# Refining a helical minibinder against a Micrococcales transferase

The starting design is a 64-residue minibinder whose two helices lie against the helical surface of its target, a 4'-phosphopantetheinyl transferase superfamily protein from Micrococcales, or possibly one domain of it.

Target sequence: MTGQEENVLGMGTWMTLLGYTEFYADGILSALFEKASREVDVGIQYLLKKEANKAYNTWLARKEALAGVFGVRITELSSWARLDAAIWVRNGIAHGSGGLTRMQKAQEAGKAILVGVPLNEGRLVLSAMSVATCADVCCEFVEELDLATRKELSQS

Starting design: MQEEVIKKLARLKSYLTEYMKRYLKGNKKHLPKFNSILSSMKELMEQWEKFFEKKKKKKKKKRK

This is the structural model for those sequences.
Amino acid sequence: MTGQEENVLGMGTWMTLLGYTEFYADGILSALFEKASREVDVGIQYLLKKEANKAYNTWLARKEALAGVFGVRITELSSWARLDAAIWVRNGIAHGSGGLTRMQKAQEAGKAILVGVPLNEGRLVLSAMSVATCADVCCEFVEELDLATRKELSQS
Amino acid sequence: MQEEVIKKLARLKSYLTEYMKRYLKGNKKHLPKFNSILSSMKELMEQWEKFFEKKKKKKKKKRK
Repeated sequence: MTGQEENVLGMGTWMTLLGYTEFYADGILSALFEKASREVDVGIQYLLKKEANKAYNTWLARKEALAGVFGVRITELSSWARLDAAIWVRNGIAHGSGGLTRMQKAQEAGKAILVGVPLNEGRLVLSAMSVATCADVCCEFVEELDLATRKELSQS
Repeated sequence: MQEEVIKKLARLKSYLTEYMKRYLKGNKKHLPKFNSILSSMKELMEQWEKFFEKKKKKKKKKRK
């Protein structure tokens, strides 16, 4: 009973933590696109706006925009493998209520292990320690992304 | 431990506050969502506190 309550609270917290991390990443992208738009003609501003609108939909889109438009390769950040694994866990929560999808089952053990989330009979089991790990990963990613974009956004 | 979750959530909240200082300075269109995020983080911290308090009371009764 307490373990089930912990798991439910953990799932909600996990979803929320990644949402906040996405908000930060979207803020960085917005700042980068705004800066780039100030340096180009109106026609190119229109194209940048179209690319910006695509960039906020998925982590793939965020990754591609950061790398392709701004030269910021988040896959090279030390926190990325664990953040990617945390995103994978979120997909299990969002689509399977903690049960793994067919595609996730093919990938399963490596990613859950990276963020310390055990599987019990094919279901994700989240605890206070799992959530603490996720929060650490999010903090590390936010810090690393901020550092990686600071020179480009030098406006302090 | 029990305090680790709350400390980690507070740390992330601090980083989101830093984001506001750097990127939302003077740009008020994002402020309502940012304030909502901070409020939600506080609520999560309270929910974890209540969970740990409930768990602590249960452990106390089990001791004898």

The binder's first helix runs from target A128 and V131, past the acidic D136, E143 and D146, to Y24 and I28. Its second helix returns from target F23 toward T13, L9 and E5. Both meet target Y20.

All structures and binding effects here are computed estimates that still await experimental confirmation. Each variant changes the binder and is compared with the baseline, the best design so far.

## Q2S/Y19W

Problem: Is the Q2S/Y19W variant predicted to bind more tightly than the starting design?

Solution: Yes, more tightly, and it becomes the baseline. In the first helix, Y19 lies against target F23, Y24 and G27. W19 trades F23 for I28 and adds a hydrogen bond to target Y24. Neither Q2 nor S2 holds a lasting contact, so the larger indole ring is the likelier cause, though it is not tested alone.

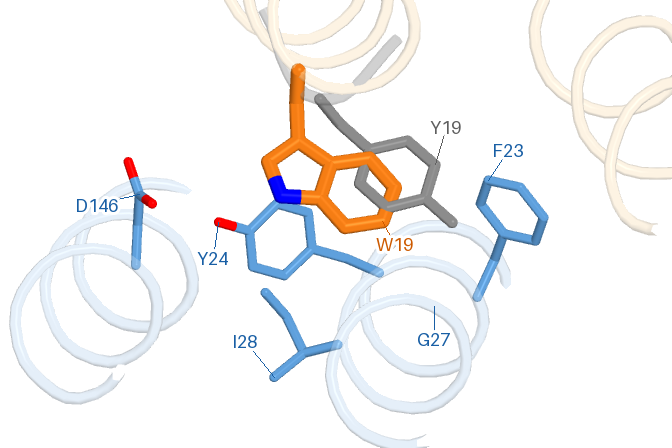
Y19W beside target F23, Y24, G27 and I28, with the old side chain gray, the new one orange and target residues blue. Each close-up shows one of several predicted models, with close polar atoms joined by dashes; the description keeps to bonds found in a majority of the models.

## V5S/K29E

Problem: How does V5S/K29E compare with the baseline in predicted affinity?

Solution: It falls far short. S5 hydrogen-bonds to the backbone of target A128 but gives up valine's nonpolar contact with target V131. In the second helix, K29 only grazes target S30, whereas E29 brings a negative charge near target E34. Lost packing and repulsion could both contribute.

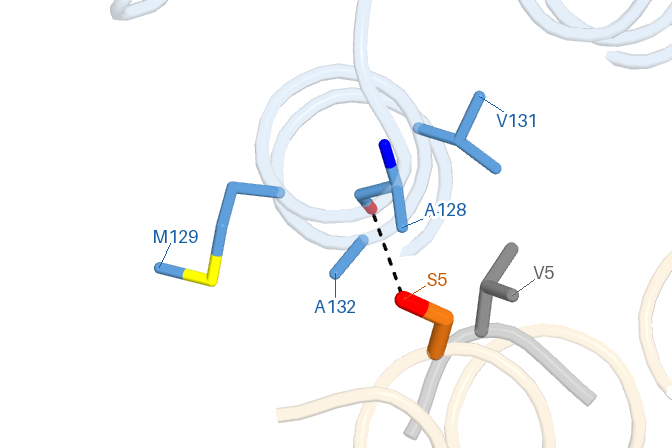
V5S with target A128, V131 and A132.

## K8L/Y15F

Problem: Would you expect K8L/Y15F to help the binder engage the target?

Solution: No, it should hinder engagement. L8 keeps lysine's neighbors but cannot form its salt bridge with target D136. F15 still meets target Y24, V142 and E143, but lacks the hydroxyl that bonds to target D146. Preserved packing apparently does not make up for lost polar contacts.

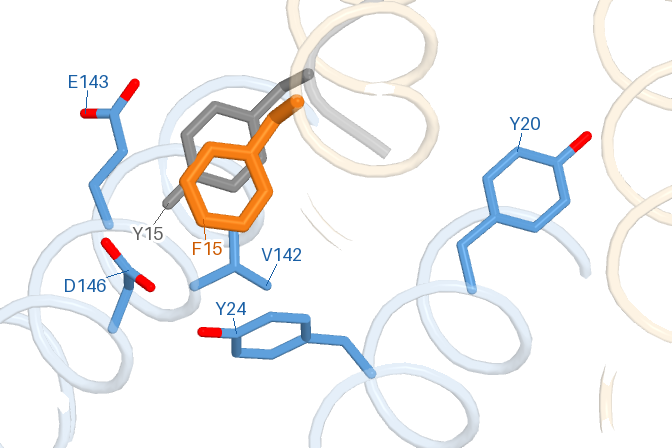
Y15F with target Y24, V142, E143 and D146.

## R22E/Q47E

Problem: Judge R22E/Q47E: does predicted binding drop?

Solution: Yes, it drops sharply. R22 forms a salt bridge with target D146, despite the like charge of target R150 nearby, while E22 finds no stable partner. E47 touches target L9 just as Q47 does. The added negative charge may suit this acidic target poorly.

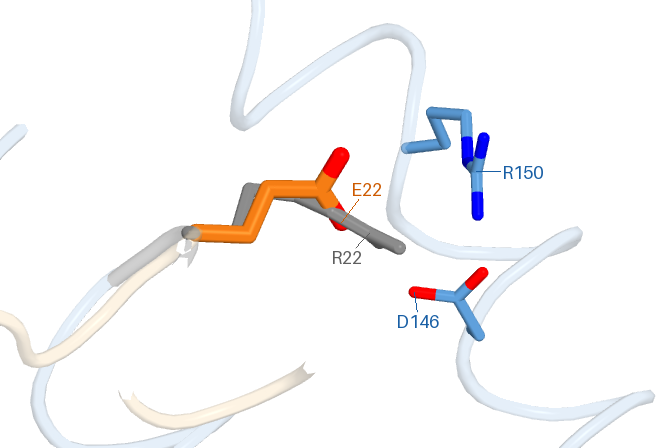
R22E with target D146 and R150.

## L16F/N27S

Problem: How is modelled binding affected by L16F/N27S?

Solution: Negatively, and by a lot. L16 nestles against target Y20 and F23, whereas F16 exchanges F23 for V142, and binder L12 loses its contacts with target Y20. In the connecting loop, S27 loses asparagine's hydrogen bond to target E34. Either disturbance could matter.

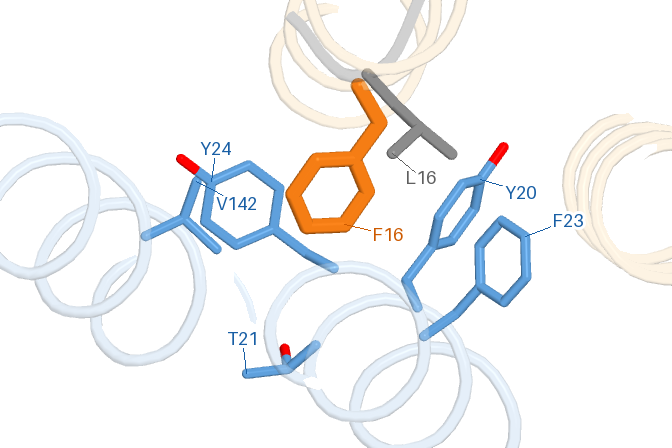
L16F with target Y20, F23 and V142.

## L16V/M41V

Problem: Should the L16V/M41V variant bind more tightly than the baseline?

Solution: No, it is predicted to bind far less tightly. V16 retains target Y20 but loses F23. In the second helix, M41 rests on target Y20, while V41 only brushes target T16. Shorter side chains probably leave this aromatic patch underfilled, and valine also favors helices less.

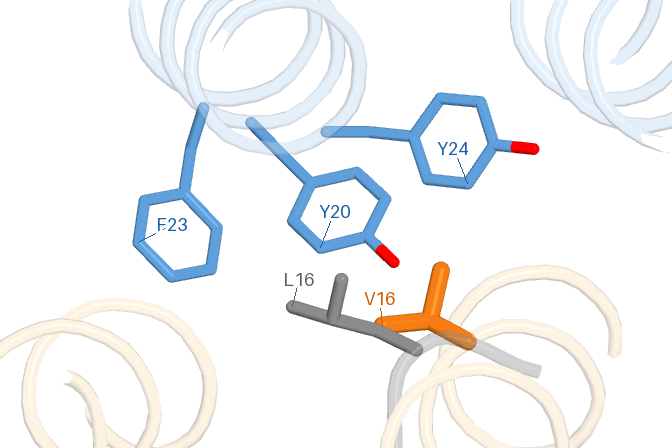
L16V with target Y20, F23 and Y24.

## L9F/F34M

Problem: Where does L9F/F34M stand against the baseline in computed affinity?

Solution: Far below it. F9 meets target T13 and L17, as leucine does, and M34 takes over phenylalanine's contact with target F23. Elsewhere, hydrogen bonds are both gained and lost. The contacts do not explain so large a decline.

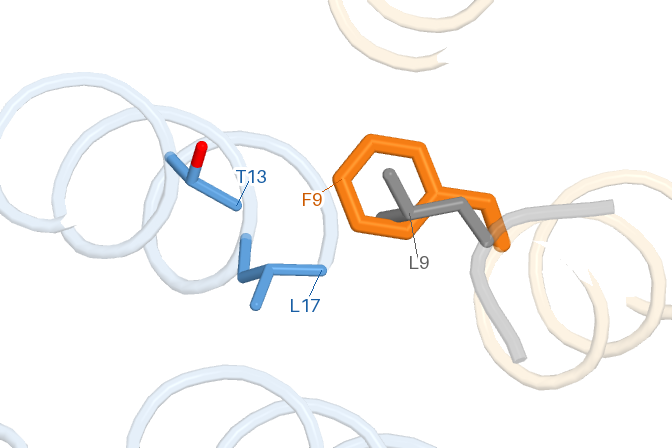
L9F with target T13 and L17.

## M1F/W19Y

Problem: Would you expect M1F/W19Y to improve engagement?

Solution: No, it should weaken it. F1 loses methionine's contact with target M129. Y19 still touches target Y24 but loses the hydrogen bond, and leaves target G27 and I28 for V142 and D146. Tryptophan is again on the better side of a comparison, although again with a second change involved.

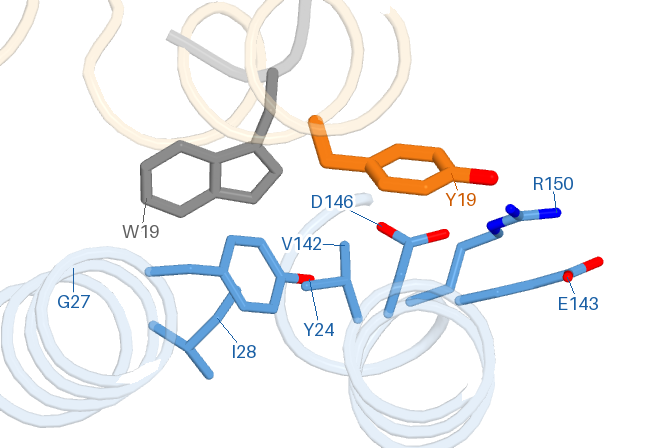
W19Y with target Y24, G27, I28, V142 and D146.

## Y15W/M41Y

Problem: Does computed binding fall with Y15W/M41Y?

Solution: Yes, steeply. W15 stays near target V142, E143 and D146 but loses tyrosine's contact with Y24 and its hydrogen bond to D146. Y41 keeps methionine's contact with target Y20 and adds a backbone hydrogen bond, while binder L12 loses its own to that residue. The bulkier rings may unsettle the neighboring fit.

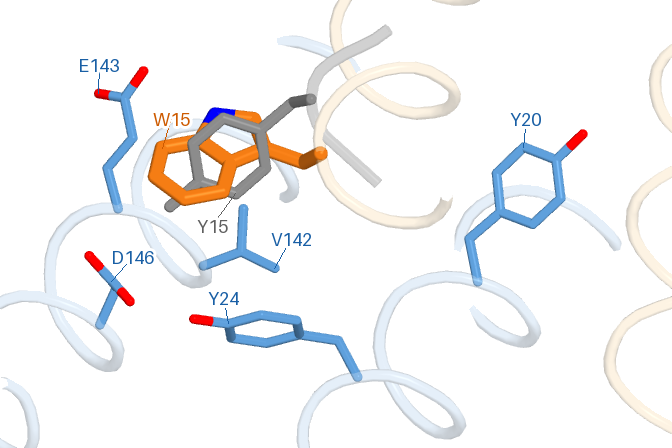
Y15W with target Y24, V142, E143 and D146.

## M20F/Y23N

Problem: What does M20F/Y23N do to predicted binding?

Solution: It improves it, and this variant becomes the baseline. Near the end of the first helix, F20 replaces methionine against target F23. N23 gives up tyrosine's contact with target L153 and merely skims A31, while binder L24 settles onto target G27. Aromatic pairing or a better-seated loop may explain the gain. The salt bridge from binder R22 to target D146 disappears, so it is apparently dispensable here.

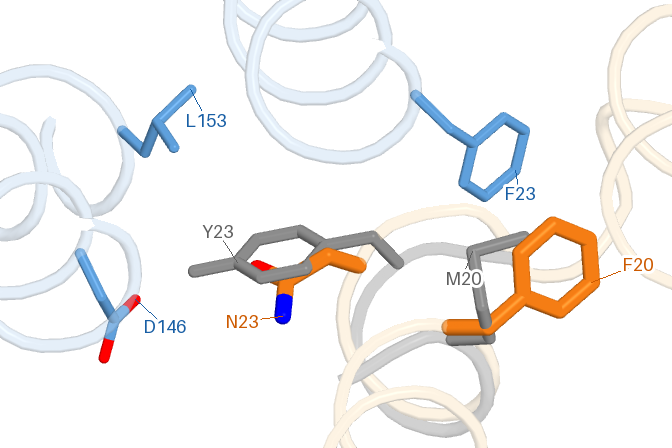
M20F and Y23N with target F23, D146 and L153.

## L12F/L16V

Problem: Is the L12F/L16V variant a tighter binder than the new baseline in the model?

Solution: No, it is a much weaker one. L12 sits among target Y20, A135 and C139. F12 reaches further, to target L17, T21, C138 and V142, but loses A135 and the backbone hydrogen bond to Y20. V16 exchanges target F23 for Y24. Touching more residues need not mean fitting better.

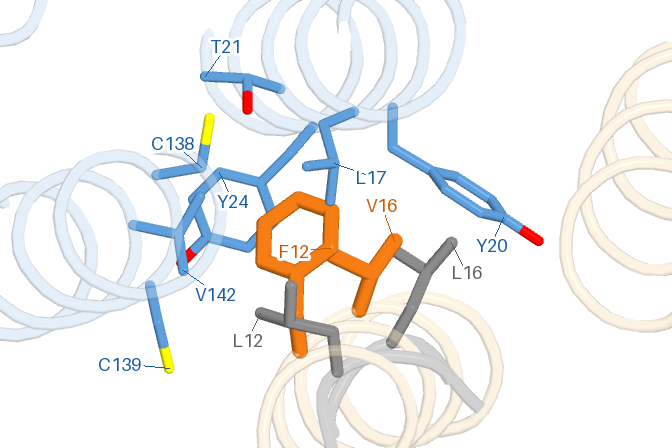
L12F and L16V with target L17, Y20, Y24, C139 and V142.

## Y15L/S40A

Problem: How does the expected affinity of Y15L/S40A compare with the baseline's?

Solution: It is much lower. L15 retains tyrosine's contacts with target V142 and E143 and adds C139, but binder L12 loses target A135 and its hydrogen bond to Y20. Position 40 is marginal as either serine or alanine. Tyrosine's shape may help seat the first helix.

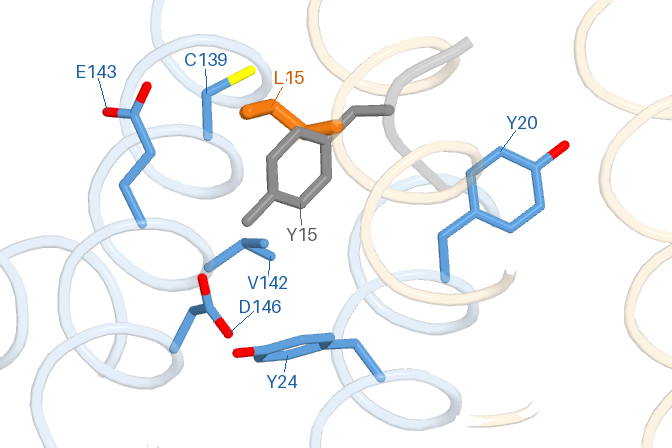
Y15L with target C139, V142 and E143.

## S40H/L44V

Problem: Should S40H/L44V help the binder engage the target?

Solution: No, it is predicted to hinder engagement greatly. H40, like serine, hardly reaches target T16. L44 covers target G12, T13 and T16, whereas V44 misses G12. Glycine leaves a hollow on a helix surface, which leucine's longer reach may fill better.

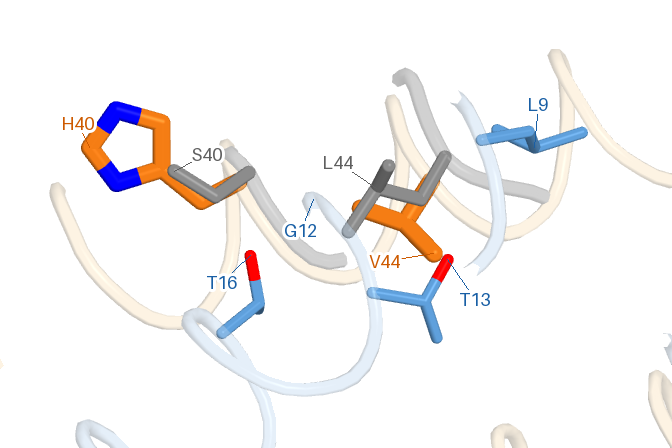
S40H and L44V with target G12, T13 and T16.

## L16V/L24Y

Problem: Judge L16V/L24Y: does modelled binding decline?

Solution: Yes, it declines. V16 keeps both target Y20 and F23 this time, though binder L12 loses its hydrogen bond to Y20. In the loop, Y24 gives up leucine's contact with target G27 and finds no replacement. Every variant carrying L16V fares worse, which suggests a preference for leucine without isolating it.

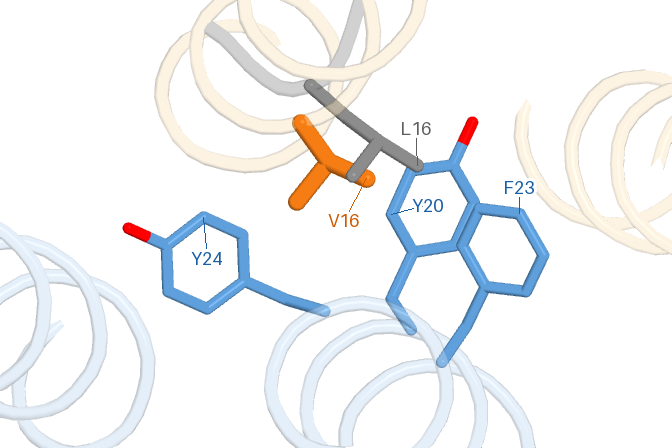
L16V with target Y20, F23 and Y24.

## V5W/L12P

Problem: How does V5W/L12P affect predicted binding?

Solution: Very negatively. The variant cannot be placed reliably on the target, so its contacts are unknown. It removes both the valine against target V131 and the leucine against target Y20, A135 and C139. Proline may disrupt the first helix, and tryptophan may be too bulky for valine's place.

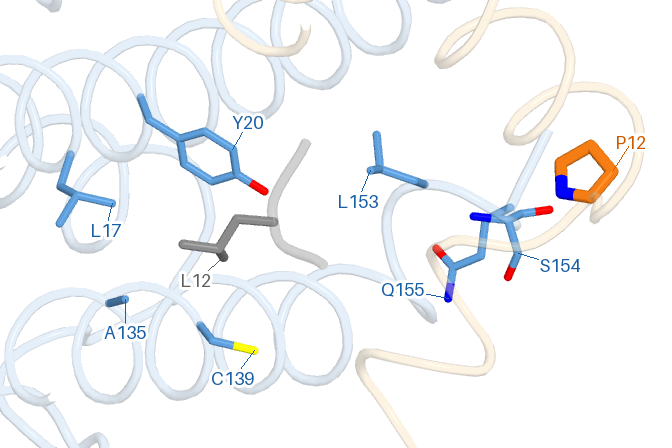
L12P laid onto the baseline's pose, with target L17, Y20, A135 and C139.

## I37A/F51A

Problem: Is the I37A/F51A variant expected to hold the target more tightly than the baseline?

Solution: No, far less tightly. A37 gains a backbone hydrogen bond to target Y20 but loses isoleucine's contact with F23. A51 touches target M1 instead of E5 and E6, and binder K54 loses its salt bridge with target E5. Trimming both side chains probably loosens the second helix's grip.

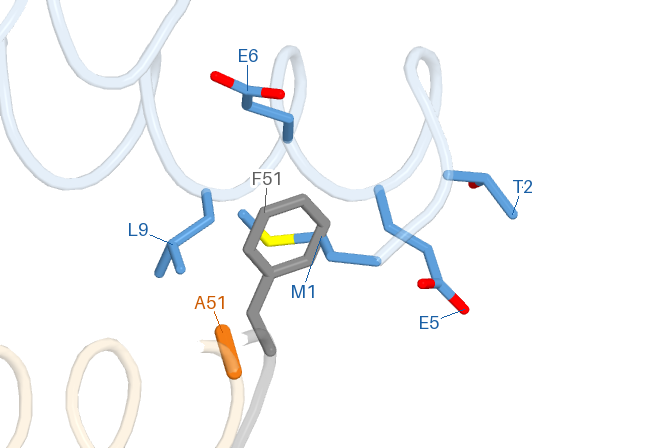
F51A with target M1, E5 and E6.

## Y15K/F51A

Problem: How does Y15K/F51A measure up to the baseline in predicted affinity?

Solution: It trails by a wide margin. K15 forms a salt bridge with target E143 and touches C139, but loses tyrosine's contact with V142. A51 again leaves target E5 and E6 for M1. The new charge pair apparently cannot offset the removal of both aromatic rings.

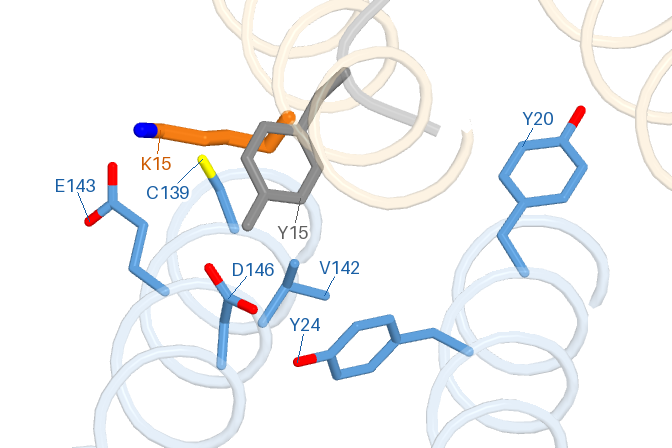
Y15K with target C139, V142 and E143.

## What the target wants

The best design carries Q2S/Y19W/M20F/Y23N. Its modelled interface is confident, and it is predicted to bind far better than the starting design.

Final design: MSEEVIKKLARLKSYLTEWFKRNLKGNKKHLPKFNSILSSMKELMEQWEKFFEKKKKKKKKKRK

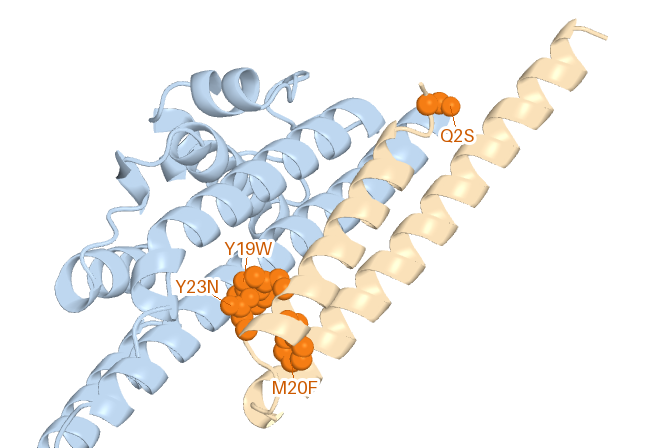
The final complex, with the target pale blue, the binder pale orange and side chains that differ from the start as orange spheres.

Because the changes come in pairs, preferences at single positions are inferences. The predictions favor a nonpolar center around target Y20 and F23, built from binder L12, L16, F20, F34, I37 and M41. Beside it, they favor tryptophan at binder position 19, covering target G27 and I28 and hydrogen-bonding to Y24. Tyrosine at binder position 15, against target V142 and E143, does better than variants with phenylalanine, tryptophan, leucine or lysine.

Further along, the predictions favor aliphatic binder residues: V5 against target V131, L9 against target T13 and L17, and L44 over target G12. Binder F51 supplies a ring against target E5 and E6, beside W48, whose extensive contacts no variant tests. At the edges, binder K8, K54 and N27 offer charged or polar partners to target D136, E5 and E34, respectively.

The predictions argue against adding acids near the target's own, putting proline in the first helix, shortening interface side chains to valine or alanine, and swapping the first helix's leucines for phenylalanine. They favor keeping the fit around target Y20 and F23 over collecting extra contacts.